Minibinder mutations against a Roseomonas phasin domain-containing protein

Target sequence (possibly one domain of the protein): MSSSSFTDTLPTPGMFHELLTPGCKVMLQAAQEGNRAIHDAIRCEMRIAMDAQQQVGTALQKLHTSPEAGQLPQIQSNITLAILHSLELRARNMLDLAERLQNTGIRMLTMTTAGASVQPTEQ

Starting binder, 72 residues: MSSESIRRLRSLLERAESSSFEDSQSIFREAFDIVDSDDDDGFESNVAKAIFKEFYDRIFLAKVARILRRAR

Computed backbone of the complex, before any changes:
């Protein structure tokens, strides 16, 4: 069984590194942009969830102070509206995420295409 | 974000599922503080944030539905 030469190998050859560096940078940038977009979307989801929970909690305080049947339709309506609003915000957030990922993909394709026809200048 | 933090987050969310809505509010806040305190967008941080999102989609909405049914 031959041992892997990559485990104890000195630094990669410069020629190999130079051939892969521009493509690696484009892929890394796209991955970082996509990951950041996902991170931002999830954080936005977290804030939407916290806001909805607080709104529902507020509506339930009215039930605690006035348990009579006359208040039930209003409380149900307020809770329903809070949930519908949170769903609307989530849908908007998902569309924003999709747009950001699409823009990242388009930019990656544009940079790859430009690299195929014109060599990028690196400092 | 550590594996211990993710394990604690799962424990908090399981506890929130069995708790009243009022008790779950403080648990949800604690889970939010764990997840939001790490501005790292690494894999483990994104997994933790996805676990928090699952709380909203399953646990929070289930509790709201139960409360609305009881109030009828």
């Amino acid at each position: 069984m031959s041992s892997s030469s990559f485990t104890d190998t000195l630094p990669t050859p410069g020629m190999f590194h130079e051939l892969l560096t521009p493509g690696c940078k484009v892929m890394l940038q796209a991955a970082q942009e996509g990951n950041r977009a996902i991170h931002d979307a999830i954080r936005c989801e977290m804030r939407i969830a916290m806001d909805a929970q607080q709104q529902v909690g507020t509506a339930l305080q009215k039930l605690h102070t006035s348990p009579e049947a006359g208040q039930l339709p209003q409380i149900q309506s307020n809770i329903t509206l809070a949930i519908l609003h949170s769903l609307e915000l989530r849908a908007r957030n998902m569309l924003d995420l999709a747009e950001r990922l699409q823009n990242t993909g388009i930019r990656m394709l544009t940079m790859t295409t430009a690299g195929a026809s014109v060599q990028p200048t690196e400092q | 974000m550590s594996s211990e933090s993710i394990r604690r987050l799962r424990s908090l969310l399981e506890r929130a599922e069995s708790s009243s809505f009022e008790d779950s509010q403080s648990i949800f806040r604690e889970a939010f503080d764990i997840v939001d305190s790490d501005d790292d967008d690494g894999f483990e941080s994104n997994v933790a944030k996805a676990i928090f999102k699952e709380f909203y989609d399953r646990i929070f909405l289930a509790k709201v539905a139960r409360i609305l049914r009881r109030a009828r």

The site was a helical surface of the target. One end was largely polar, with N35, H39, R43 and R47. A greasier middle held I42, M46 and M50, and the surface continued past Q53 to V56, L60 and I79, with R90 on one flank. The starting binder laid its second and third helices along it, setting F32 and F52 against the two target methionines, while the loop between those helices met the polar end.

All structures and mutation effects here were computed predictions, not measurements. Each round changed the running best and was compared with it, and mutations always refer to the binder.

Round 1 tried K49R, which gave a predicted gain and was kept. The lysine had rested against target H39, I42 and M46. The arginine stayed against H39 and I42, and binder D41 picked up a hydrogen bond to target H39. The benefit may have come from a better arrangement around that histidine.

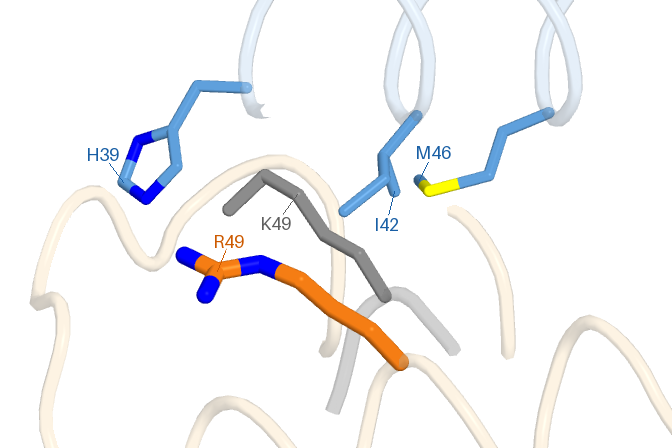
Binder K49R beside target H39, I42 and M46, with the old side chain gray, the new one orange and target residues blue. The close-ups each come from a single predicted structure, whose polar contacts are dashed; some don't hold up in repeat predictions, and the text doesn't count them.

In round 2, K53T came out behind in the prediction and was dropped. The lysine had leaned on target E45 while lying near the like charge of target R90. Threonine removed that charge but only grazed target E45, M46 and R90, and binder V64 lost touch with target V56. In this background, the lost packing may have outweighed any relief from repulsion.

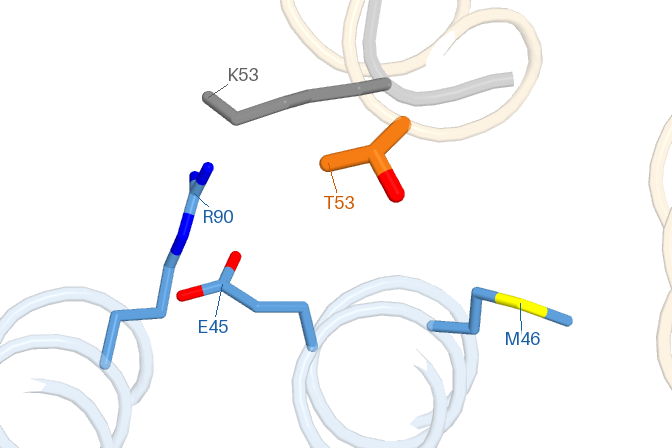
Binder K53T with target E45, M46 and R90.

Round 3 combined N46F+R72A, which was predicted to be beneficial and joined the running best. Binder N46, which by then had no stable partner, became a phenylalanine lying against target H39 and I42. Binder D41 took over from D39 in a salt bridge to target R43, and binder position 72 only brushed target Q76 before and after. An aromatic ring covering histidine and isoleucine was the likelier source of the gain, but neither mutation was tested alone.

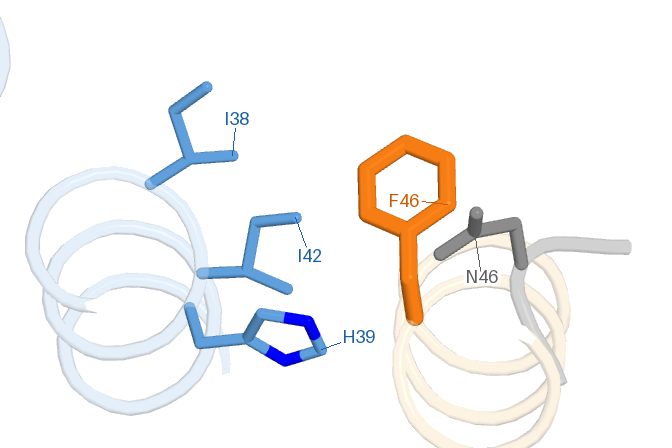
Binder N46F with target I38, H39 and I42.

F28L, in round 4, produced a predicted loss and was not kept. The phenylalanine had made only glancing contact with target M50 and Q53, whereas the leucine settled against Q53. The contacts did not explain the loss.

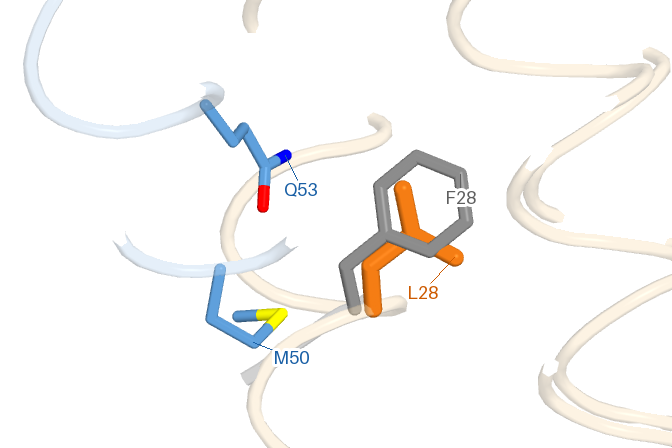
Binder F28L with target M50 and Q53.

Round 5 tried D57E+V64L, which was predicted to be strongly deleterious and was discarded. Binder D57 had formed a salt bridge with target R90, and binder V64 had lightly touched target V56 and I79. The mutant could not be placed reliably on the target, so its contacts were unknown. Both mutations preserved the chemistry while lengthening the side chain, which suggested that size mattered at one position or both.

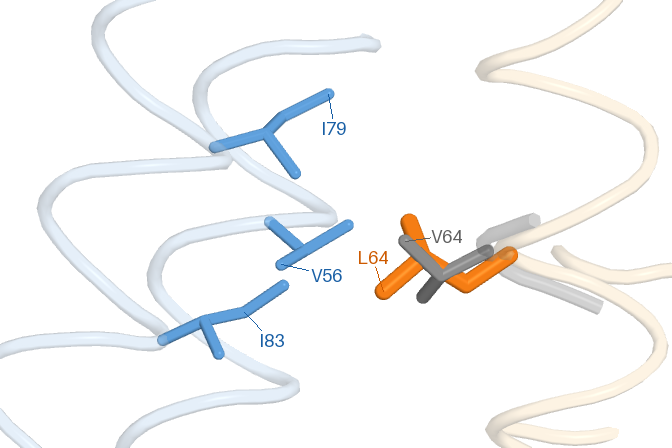
Binder V64L with target V56, I79 and I83.

In round 6, S45D+R49E fell behind in the prediction and was set aside. Binder R49 had by now been hydrogen bonding to target H39 and lying along I42, R43 and M46, despite the like charge of R43. Glutamate retained only the H39 and I42 contacts, and binder D41 lost its salt bridge to target R43. Binder position 45 stayed at the fringe of target H39. Adding acids near a target arginine did not pay here, perhaps because the reach of R49 mattered more than its charge.

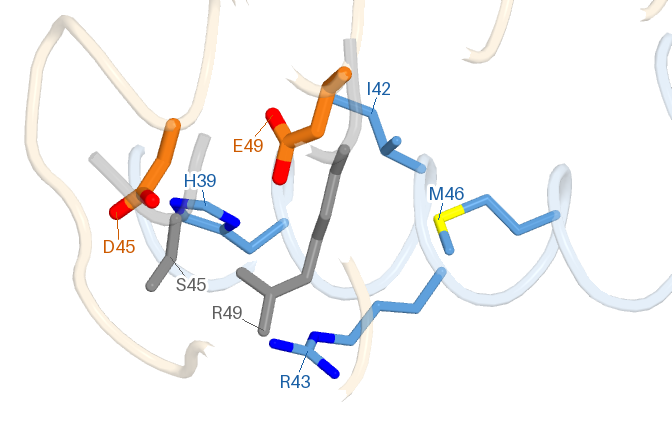
Binder S45D+R49E with target H39, I42, R43 and M46.

Round 7, D36E, was predicted to be neutral, so the aspartate stayed. Both acids formed a salt bridge with target R47, and that pairing seemed able to absorb an extra methylene.

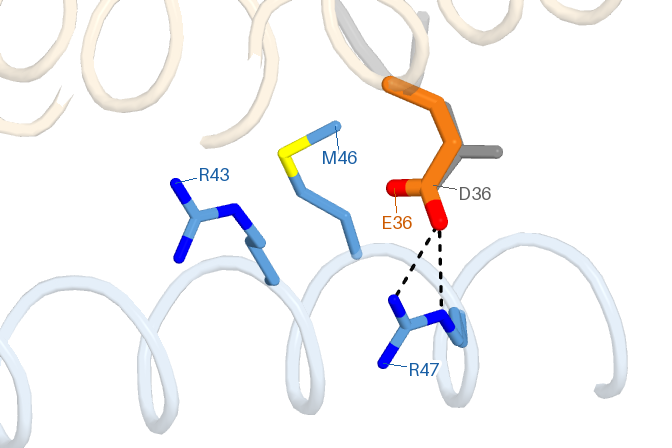
Binder D36E with target R43, M46 and R47.

S45M+F46K brought a large predicted loss in round 8 and was dropped. The methionine, like the serine before it, only skimmed target H39. The lysine kept the phenylalanine's contact with target H39 but gave up I42. Replacing a ring with a charge beside a hydrophobic residue was a plausible cause, although S45M could have contributed.

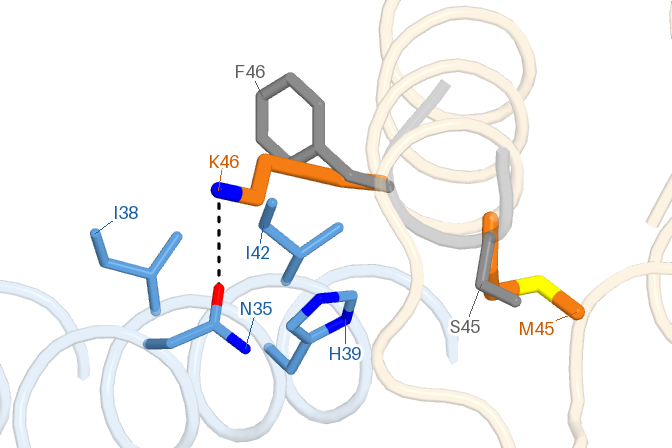
Binder S45M+F46K with target N35, I38, H39 and I42.

Round 9 tried D41M+Y56S, which came out ahead in the prediction and was carried forward. Binder M41 preserved the backbone hydrogen bonds to target N35 and H39 and lay against R36 as well as H39. The aspartate's salt bridge to target R43 disappeared, but binder D36 took up that arginine through a salt bridge and a backbone hydrogen bond, and also met target M46. Binder Y56 had contacted target A49, M50 and Q53, whereas serine hardly reached Q53. The reorganized polar end may have outweighed the lost tyrosine contacts, though the two mutations were not separated.

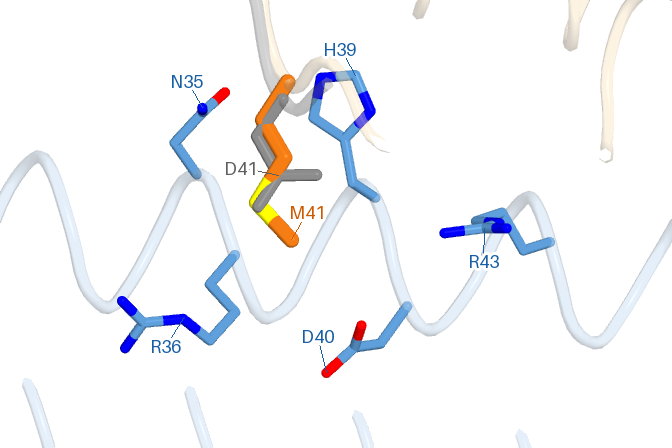
Binder D41M with target N35, R36, H39, D40 and R43.

Round 10 repeated K53T, which gave a predicted gain and entered the running best. As before, the lysine had rested on target E45 close to R90, and the threonine made only faint contacts, now with target I42, E45 and M46. These contacts did not explain the reversal from round 2. Possibly the mutations adopted in between made the lysine's packing dispensable, so that removing a like charge became worthwhile.

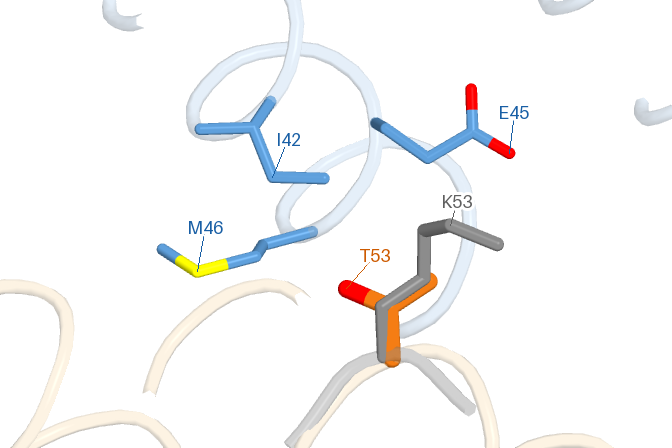
Binder K53T with target I42, E45 and M46.

In round 11, D36L was predicted to be strongly deleterious and was rejected. The aspartate had held salt bridges to target R43 and R47, along with a backbone hydrogen bond to R43. Leucine lay against target R43, M46 and R47 but made none of those polar links. Binder R49 also came away from target R43, and binder F52 from target M50. Together with the neutral D36E, this pointed to a need for negative charge next to the two arginines.

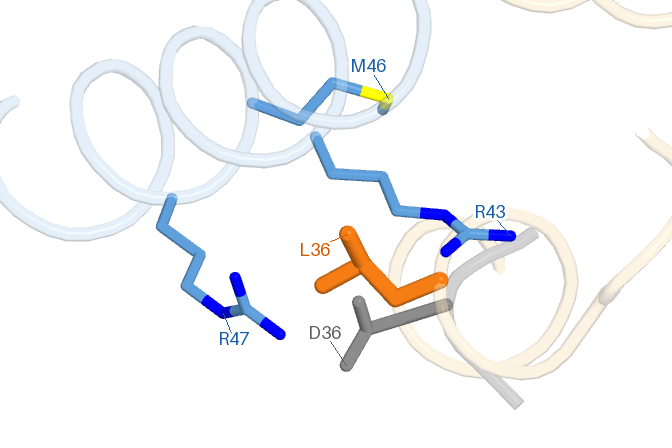
Binder D36L with target R43, M46 and R47.

I27L+D33E, in round 12, came out about level in the prediction and was not adopted. Neither position had a persistent target contact before or after, which was consistent with two conservative changes having little effect.

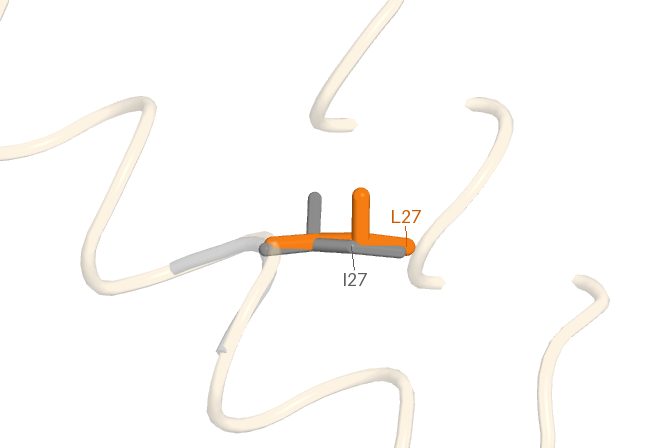
Binder I27L, with no target residue near enough to be drawn.

Round 13 paired D38Q+A72V, for a large predicted loss that left the running best unchanged. Binder D38 had been just within reach of target R43, the glutamine found no regular partner, and neighboring binder D39 lost its salt bridge to that arginine. Valine, like alanine, only grazed target L72, but binder A71 lost its packing there. Either a less acidic loop or a disturbed C-terminus could have been responsible.

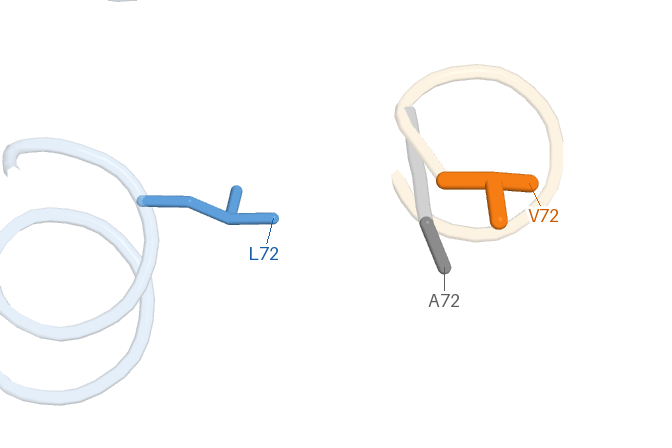
Binder A72V with target L72.

In round 14, F52V+S56T came out far behind in the prediction and was discarded. Binder F52 had covered target M46 and M50, while the much shorter valine made no lasting contact. Threonine at binder position 56 remained as marginal to target Q53 as serine had been. Uncovering the methionines was the likelier cause, although both new residues were beta-branched and might also have weakened the helix.

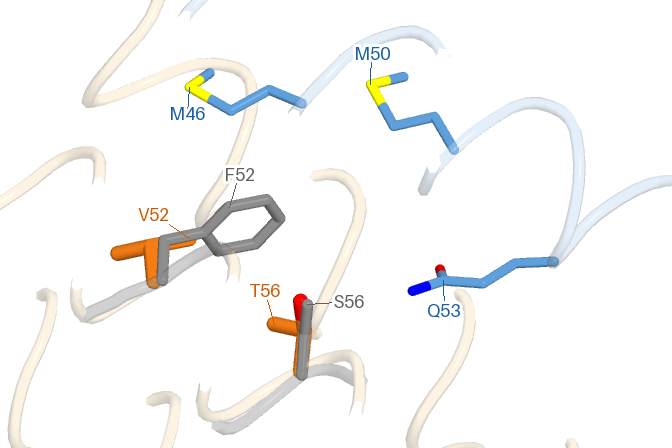
Binder F52V+S56T with target M46, M50 and Q53.

Round 15 tested A50I, which gave a large predicted loss and was not retained. Alanine and isoleucine alike scarcely met target I42. Elsewhere, binder D36 lost its salt bridge to target R43 and its contact with M46, and binder G42 lost a backbone hydrogen bond to target H39. The added bulk may have shifted the binder away from its polar contacts.

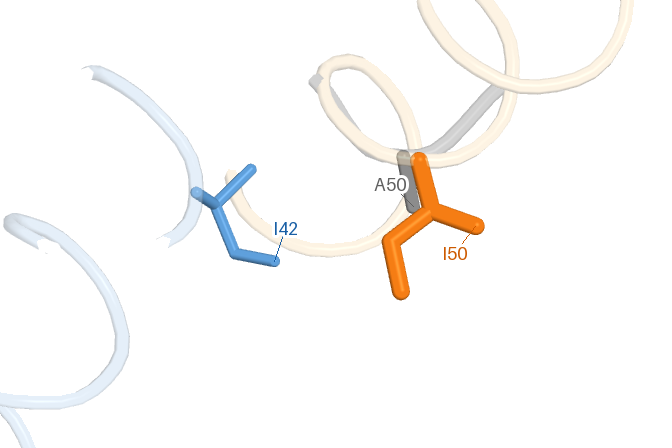
Binder A50I with target I42.

E22D+D36L was predicted to be strongly deleterious in round 16 and was dropped. Binder position 22 had no regular contact with either acid. Leucine at binder position 36 again traded the salt bridges to target R43 and R47 for simple packing. Since D36L alone had caused a large loss, it was probably enough to account for this one.

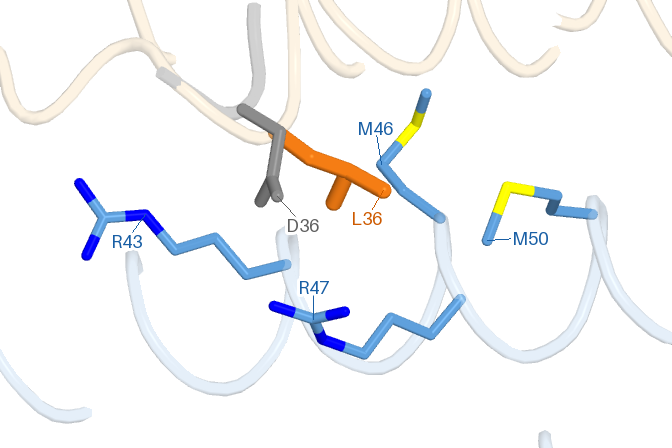
Binder D36L with target R43, M46, R47 and M50.

Round 17, D36L+I67V, also finished far behind in the prediction and was rejected. The leucine lay against target R43, M46 and M50 with both salt bridges gone, while the valine preserved the isoleucine's contact with target L60. A new hydrogen bond from binder S56 to target Q53 did not rescue the design. The missing acid was again the probable cause, leaving the effect of I67V unresolved.

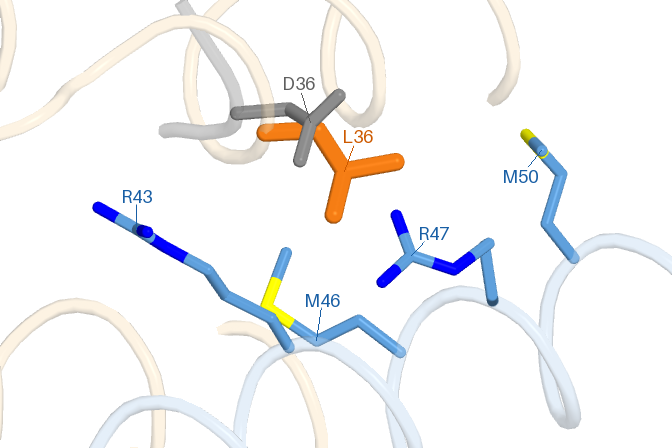
Binder D36L beside target R43, M46, R47 and M50.

In round 18, Q25E+F32L led to a large predicted loss and was set aside. Binder F32 had spanned target M46, R47 and M50, and binder Q25 had only brushed target Q53 and G57. No dependable arrangement of the mutant complex emerged. Losing the ring over the methionines was a reasonable explanation, but the new charge at binder position 25 could not be excluded.

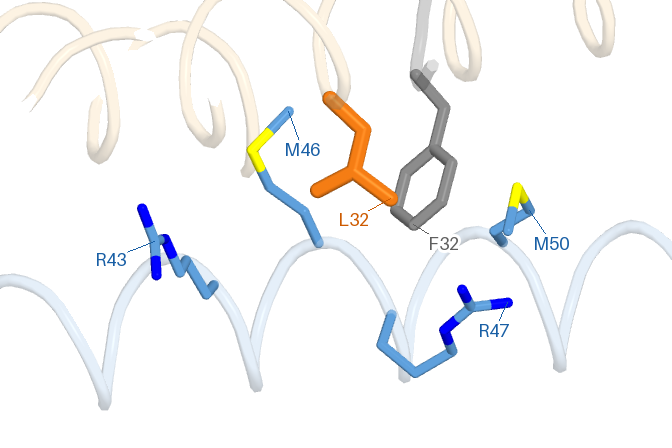
Binder F32L with target R43, M46, R47 and M50.

Round 19 tried I67W, which was predicted to be strongly deleterious and was not kept. Tryptophan maintained the contact with target L60 and also reached L63. However, binder V64 lost its packing against target V56 and L60, and binder D36 came off target M46. The large ring may have propped the helix away from the surface, costing more than it added.

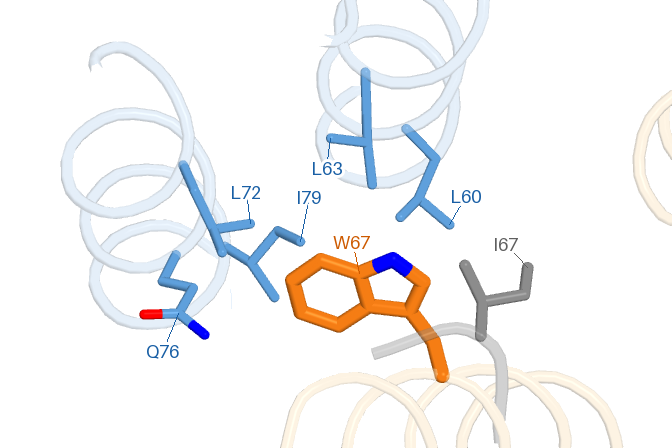
Binder I67W with target L60, L63, L72, Q76 and I79.

The overall best was the design from round 10, carrying D41M+N46F+R72A+K49R+K53T+Y56S. It came out far ahead of the start in the prediction, and its interface was modeled with confidence.

Final binder: MSSESIRRLRSLLERAESSSFEDSQSIFREAFDIVDSDDDMGFESFVARAIFTEFSDRIFLAKVARILRRAA

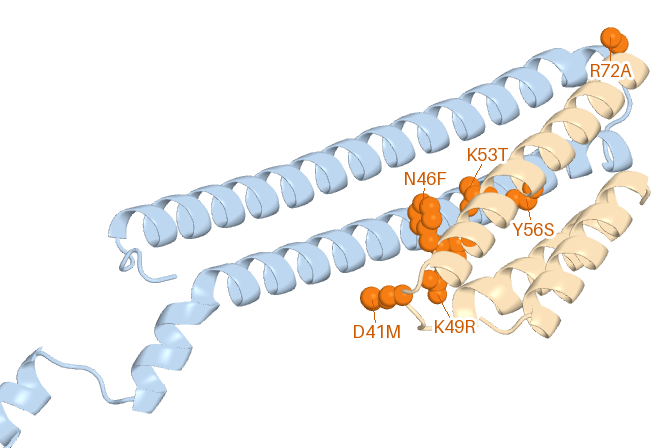
The whole final complex, with the target pale blue, the binder pale orange and side chains that differ from the start as orange spheres.

In the middle of the site, the predictions favored large hydrophobic side chains. Binder F32 and F52 covered target M46 and M50, F28 lay alongside at target M50 and Q53, and F46 covered target I38 and I42. Every variant that replaced one of these rings fell behind, though only F28 was changed alone. At the polar end, the clearest preference was for an acid at binder position 36, facing target R43 and R47. Around it, the favored design paired binder D39 with target R43, used the backbone of binder M41 and G42 to hydrogen bond to target H39, and stretched binder R49 across target H39, I42 and M46. Further along, it paired binder D57 with target R90 and set binder F21, F60, V64, I67, L68 and A71 against the hydrophobic surface of target V56, L60, L63, L72 and I79.

The predictions argued against leucine in place of the acid at binder position 36, and against added bulk at binder positions 50 and 67. On the weaker evidence of paired mutations, they also disfavored lengthening binder D57 and V64, putting acids at 45 and 49, and neutralizing D38 while enlarging A72. Small polar residues sufficed at binder positions 53 and 56, but threonine at 53 was favored only after other positions had changed, so a mutation that lost in one background could be worth retesting in another.